Changing a minibinder against a PRC-barrel protein

The target is a PRC-barrel domain-containing protein, or possibly one domain of it, from unclassified Candidatus Bathyarchaeota. The site centres on the target strand running from valine 22 to asparagine 28, with neighbouring loops, strands and helical turns. All structures and binding effects here are computed, and none has been measured.

Target sequence: MLAGNLYDKIVYSKDMVELGKVKNFEINPDGMKVTHFILKLENDAAKQLLGKRPRLRQAKVRVKTENIENIKDAIILGQSVEELKGTIDKL

The starting binder, 65 residues: GAAPRSEYGRYVIPVDDLSPEAMEALARGDLKSLADALRELLRVSRDPENRATIREVLEEIERRQ

This is the structural model for those sequences.
């Protein structure tokens, strides 16, 4: 369950790589629950996670809300960049 | 345009449009509090595509209650 305000906070991987900011929530109509958020990636993070140079439009990925480990001044995910490569979905 | 996200099996709501109360209701997964927060958001939202998505989510919540 999400706790706290996600607005305007920087999202970091477990190994403290700055990833980007939350742009959208996804509500799954089967149960009407928030299951994913859409993360708008910084250019360096996009290169690390997706293996490509950022284009003019910024890359977006879907991340499971279960991945959020901590929310204080920033959002910390429970997976390293390497682990996130296997669990995120590119938009 | 942006079709209602139910066509893709998910509803997508921009974080920038959510009030703190709506975000907490969403985080709790409380359908009644979520519906209340979305009704409030609908009163102030200006983006037609976001409004359509919010309306569709509200209708779905009401069907489940």
């Amino acid at each position: 369950m999400l706790a706290g305000n996600l607005y305007d906070k920087i999202v970091y991987s477990k190994d403290m790589v700055e990833l980007g900011k939350v742009k959208n929530f996804e509500i799954n109509p089967d149960g009407m629950k928030v299951t994913h958020f859409i993360l708008k990636l910084e250019n360096d993070a996009a290169k690390q996670l997706l293996g490509k140079r950022p284009r003019l439009r910024q890359a977006k990925v879907r991340v499971k809300t279960e991945n959020i480990e901590n929310i204080k001044d920033a959002i910390i995910l429970g997976q390293s960049v390497e682990e996130l490569k296997g669990t995120i979905d590119k938009l | 345009g942006a079709a209602p996200r139910s066509e893709y099996g998910r509803y997508v709501i921009p974080v920038d449009d959510l009030s703190p109360e709506a975000m907490e209701a969403l985080a709790r997964g409380d359908l009644k509090s979520l519906a209340d927060a979305l009704r409030e958001l609908l009163r102030v939202s200006r983006d037609p595509e976001n409004r359509a998505t919010i309306r569709e989510v509200l209708e779905e919540i009401e069907r489940r209650q």

Each step makes changes to the incumbent, the best binder so far, and is compared with it. Residues belong to the binder unless marked as the target's.

1. The starting binder has no reliable pose, so Y11 in its strand and R28 in its first helix have no known partners. How does Y11L+R28Q affect predicted binding strength? Prediction: It decreases. Removing an aromatic ring and a positive charge leaves the pose unresolved, with no contacts to explain the decline.

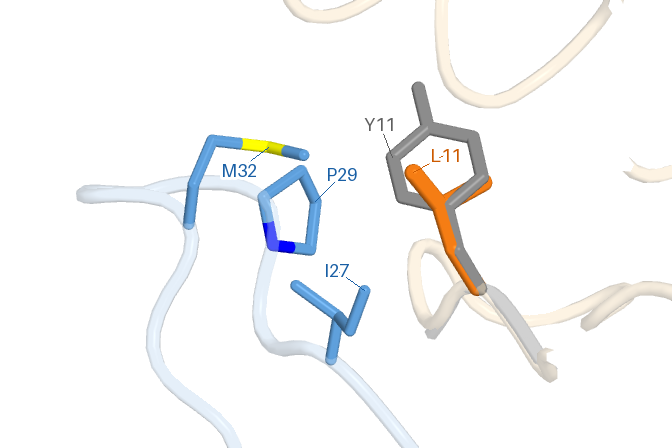
Y11L near target I27, P29 and M32, with the old side chain gray, the new one orange and target residues blue. Dashes in these pictures mark polar contacts in a single prediction; the description keeps to bonds found in a majority of the models.

2. V57 and R64, in the third helix, also lack known partners. Does V57F+R64M give the target a stronger predicted partner? Prediction: No, a weaker one. The more hydrophobic helix still finds no definite placement, and the starting binder remains the incumbent.

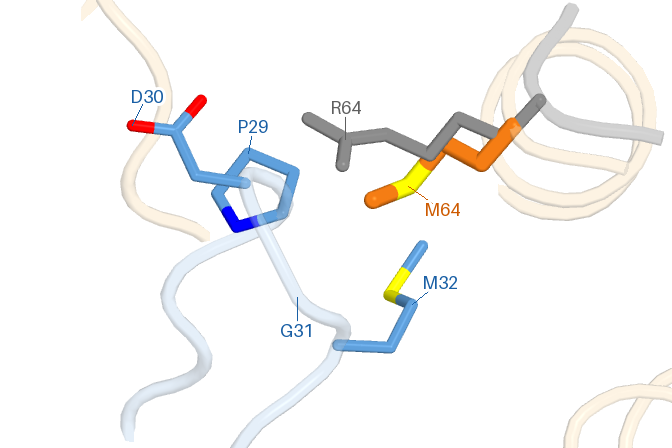
R64M near target P29, D30, G31 and M32.

3. G9 and R10 lie in the loop before the strand, their contacts unknown. With G9N+R10N, does modelled binding go down? Prediction: No, it goes up, and both changes are kept. A pose emerges in which N10 hydrogen-bonds to target E26 and rests on target I27, while N9 grazes target P29. The short amide at 10 may help position the strand, though neither change is tested alone.

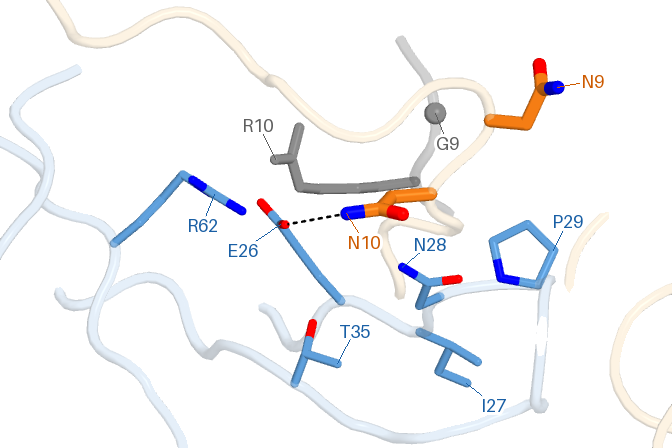
G9N+R10N near target E26, I27, N28 and P29.

4. M23 in the first helix contacts target V22, and E60 in the third contacts target M32. What does M23Y+E60H do to computed affinity? Prediction: It lowers it. The pose shifts, bringing Y23 against target L6, Y7 and F25, and H60 against target P29. Y11 loses its packing on target I27 and M32, suggesting that accommodating the rings costs contacts elsewhere.

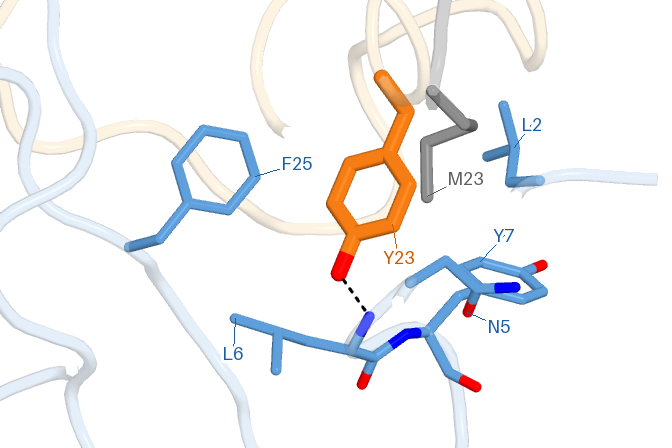
M23Y near target L6, Y7 and F25, with the old binder laid onto the new pose.

5. Loop residue L18 brushes target Y7; in the second helix, L31 leans on target M32 and L38 brushes target F25. Is L18P+L31Y+L38N predicted to be the better binder? Prediction: No, far worse. No dependable pose remains. Proline restricts the loop, and replacing two helical leucines may disturb the fold as well as the interface.

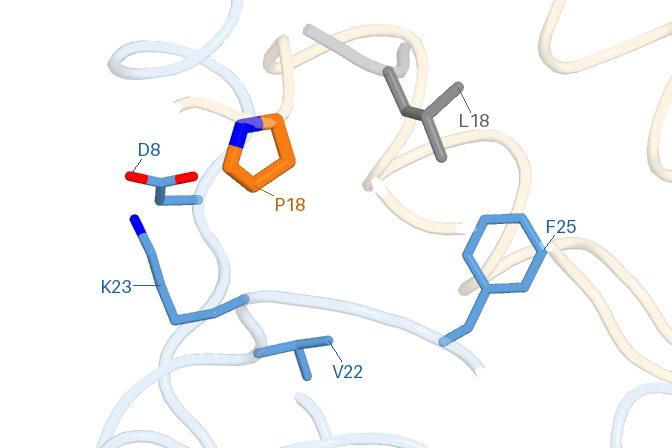
L18P near target V22, K23 and F25, with the variant laid onto the earlier pose.

6. N9 grazes target P29, I13 in the strand packs and pairs backbones with target F25, and loop residue D17 has no lasting contact. What is the outlook for complex formation with N9A+I13R+D17N? Prediction: It is strongly disfavoured, and the pose dissolves. Arginine's charge against a hydrophobic surface is a plausible cause, though not an isolated one.

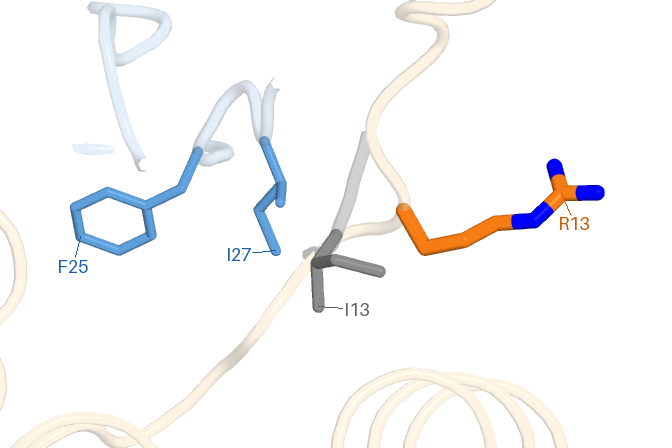
I13R near target F25 and I27.

7. Y11 pairs backbones with target I27 and covers target I27, P29 and M32. E24 in the first helix brushes target I71, and V57 meets target M32. How does Y11M+E24V+V57F affect predicted binding strength? Prediction: It decreases sharply. The model cannot place this variant with confidence. Losing tyrosine's broad face, or crowding target M32 with phenylalanine, could be responsible.

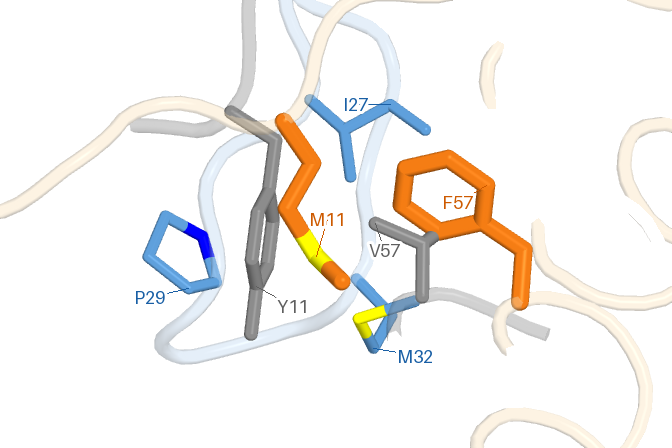
Y11M+V57F near target I27, P29 and M32.

8. N9 has only its light touch on target P29, while L26 in the first helix lies against target F25. Does N9F+L26E make a stronger predicted partner? Prediction: No, a much weaker one, without a settled pose. Glutamate probably fits poorly where leucine covered an aromatic ring, although F9 may contribute.

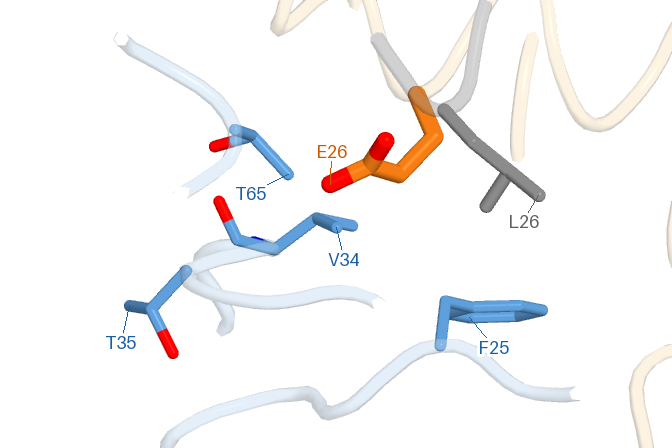
L26E near target F25, V34 and T65, with the variant laid onto the earlier pose.

9. Along the first helix, P20 skims target K9, M23 contacts target V22, and A27 contacts target I68 and I71. With P20S+M23A+A27L, does modelled binding go down? Prediction: No, it rises greatly, making this the incumbent. S20 hydrogen-bonds to target K9 and the backbone of target G4. A23 fits against target L6 and F25, L27 reaches target F25, V34 and T65, and L18 gains a backbone bond to target L6. Less bulk at 23 and more at 27 probably match the hydrophobic surface better, though the three changes share the credit.

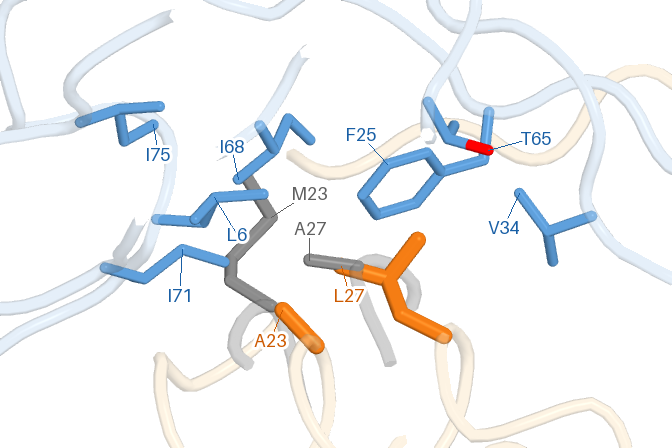
M23A+A27L near target L6, F25, V34 and T65.

10. Loop residue V15 pairs backbones with target K23 and touches target L6 and V22 through F25, while S20 bonds to target G4 and K9. What does V15W+S20W do to computed affinity? Prediction: Nothing meaningful, so the incumbent stays. W15 retains the backbone bond, and W20 spreads over target K9 and I71 through I75. The added packing may merely offset the loss of serine's bonds and of L18's bond to target L6.

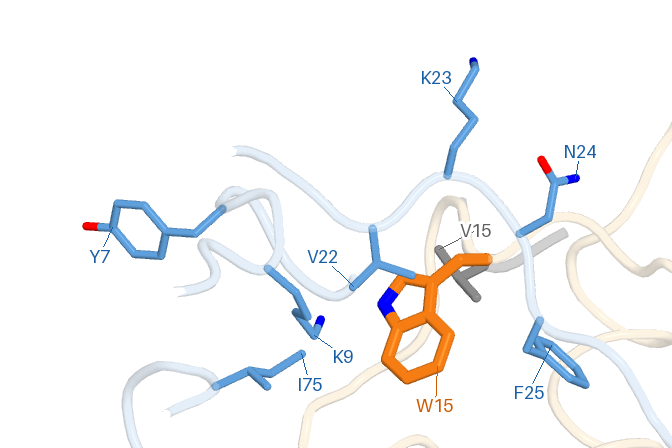
V15W near target K9, V22, K23 and F25.

11. I13 pairs with the backbone of target F25 and packs against target I27; E21 in the first helix has no regular partner. Is I13P+E21D predicted to be the better binder? Prediction: No, far worse, with no reliable pose. Proline lacks the backbone NH used in strand pairing, making it the likelier cause.

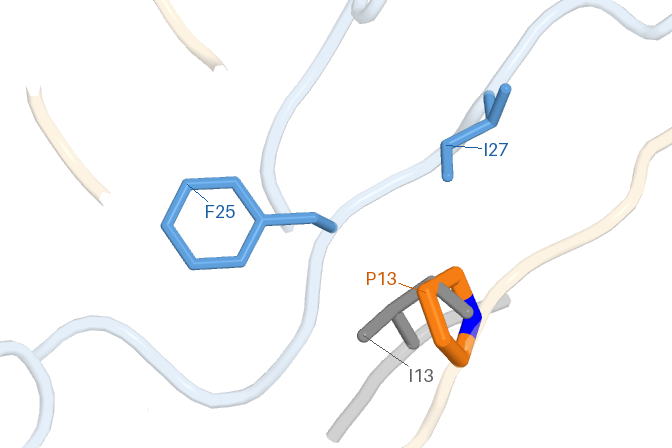
I13P near target F25 and I27.

12. I13 has those same partners, L27 sits against target F25, V34 and T65, and R64 lies on target M32 while bonding to the backbone of target P29 and D30. How does complex formation fare with I13T+L27F+R64W? Prediction: It is strongly disfavoured, and the placement becomes uncertain. Threonine is more polar, phenylalanine may overfill leucine's space, and tryptophan cannot reproduce arginine's bonds; any could matter.

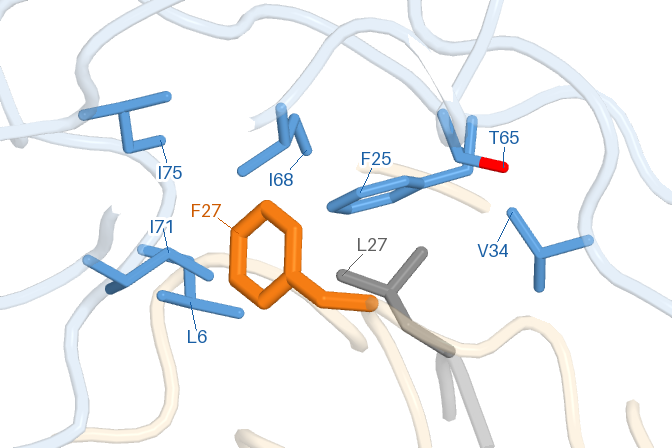
L27F near target F25, V34, T65 and I71.

13. Loop residue S6 just reaches target E26, and P14 in the strand skims target K23 and N24. How does S6N+P14D affect predicted binding strength? Prediction: It increases greatly, and both changes carry forward. N6 hydrogen-bonds to target E26, D14 forms a salt bridge with target K23, and N10 gains a bond to target N28. The pair appears to supply polar partners at both ends of the target strand.

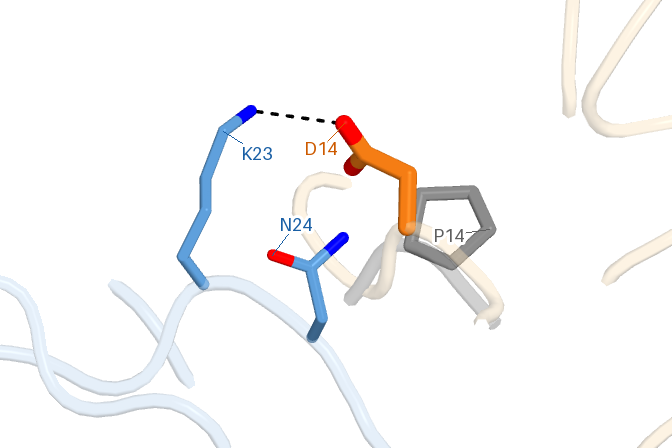
P14D near target K23 and N24.

14. N6 bonds to target E26, the backbone of loop residue G29 bonds to target K33, and L31 rests on target M32. Does N6Q+G29A+L31A make a stronger predicted partner? Prediction: No, a weaker one. Q6 has no stable contact, both alanines only graze their partners, and N10 loses its bond to target N28. Amide length, loop geometry and leucine's reach may all matter.

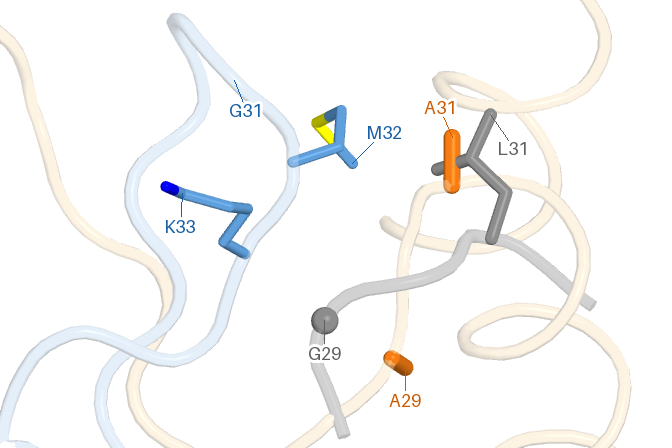
G29A+L31A near target G31, M32 and K33.

15. N9 grazes target P29, while I13 makes backbone bonds to target N24 and F25 and packs on target F25 and I27. With N9G+I13V, does modelled binding go down? Prediction: No, it holds about steady, and the incumbent is retained. G9 still grazes target P29, and V13 loses packing but stays paired with target F25. Valine's strand-friendly branching may be enough, and the asparagine at 9 seems dispensable.

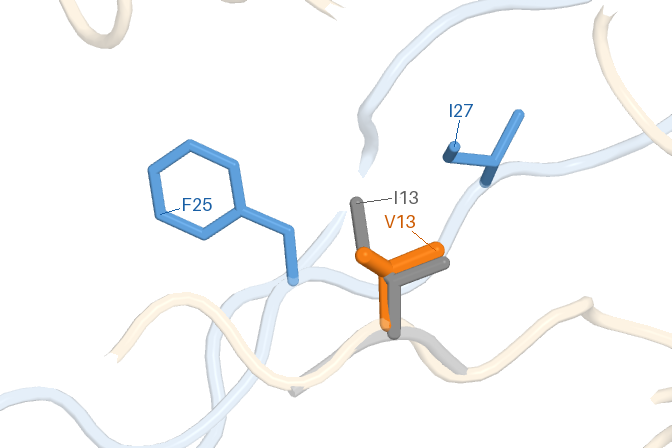
I13V near target F25 and I27.

16. I13 packs on target F25 and I27, and V15 on target N24 and F25; both pair with the target's backbone. What does I13M+V15W do to computed affinity? Prediction: It lowers it. M13 keeps its packing and W15 reaches target K9 and V22, but D16 loses a salt bridge to target K23 and L18 loses its hold on target L6 and F25. L18 also loses these with W15 in step 10, suggesting that the ring displaces the loop.

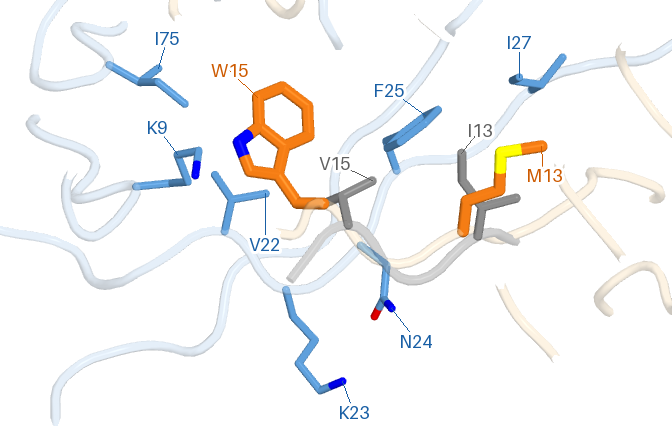
I13M+V15W near target K9, V22, F25 and I27.

17. S20 touches target L2 and bonds to target G4, A23 fits against target L6 and F25, and E24 contacts target I71. Is S20A+A23M+E24R predicted to be the better binder? Prediction: No, worse. A20 moves to target D8, M23 meets target K9 and F25, and R24 bonds to the backbone of target I71. L18 again loses target L6 and F25, perhaps because added bulk at 23 and the missing serine hydroxyl shift the helix.

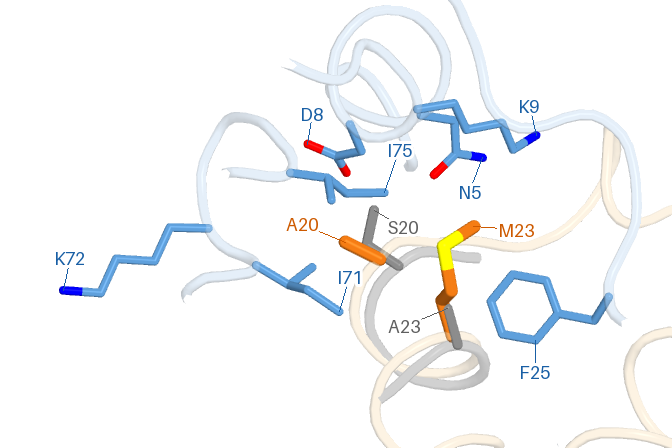
S20A+A23M near target D8, K9 and F25.

The best design is that of step 13, carrying S6N+G9N+R10N+P14D+P20S+M23A+A27L. It has a confidently modelled interface and is predicted to bind far better than the start.

Final sequence: GAAPRNEYNNYVIDVDDLSSEAAEALLRGDLKSLADALRELLRVSRDPENRATIREVLEEIERRQ

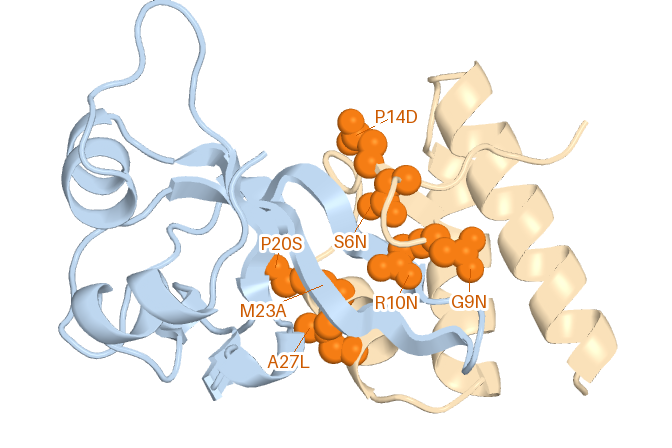
The whole final complex, with the target pale blue, the binder pale orange and side chains that differ from the start as orange spheres.

What does this target want? The predictions favour backbone pairing from Y11, I13 and V15 to target I27, F25 and K23, with a branched hydrophobic side chain at 13. Around that pairing they favour short amides at 6 and 10 for target E26 and N28, and acidic residues at 14 and 16 for target K23.

Target F25 is best covered by L18, a small residue at 23, and leucines at 26 and 27, with S20 bonding to target G4 nearby. Target M32 is cradled by L31, L34, V57, E60, I61 and R64, whose side chain also bonds to the neighbouring target backbone.

The predictions discourage proline at 13 or 18, charge at 13 or 26, and extra bulk at 23, 27 or 57, while tryptophan at 15 brings no gain. Because every change comes with others, these preferences remain inferences.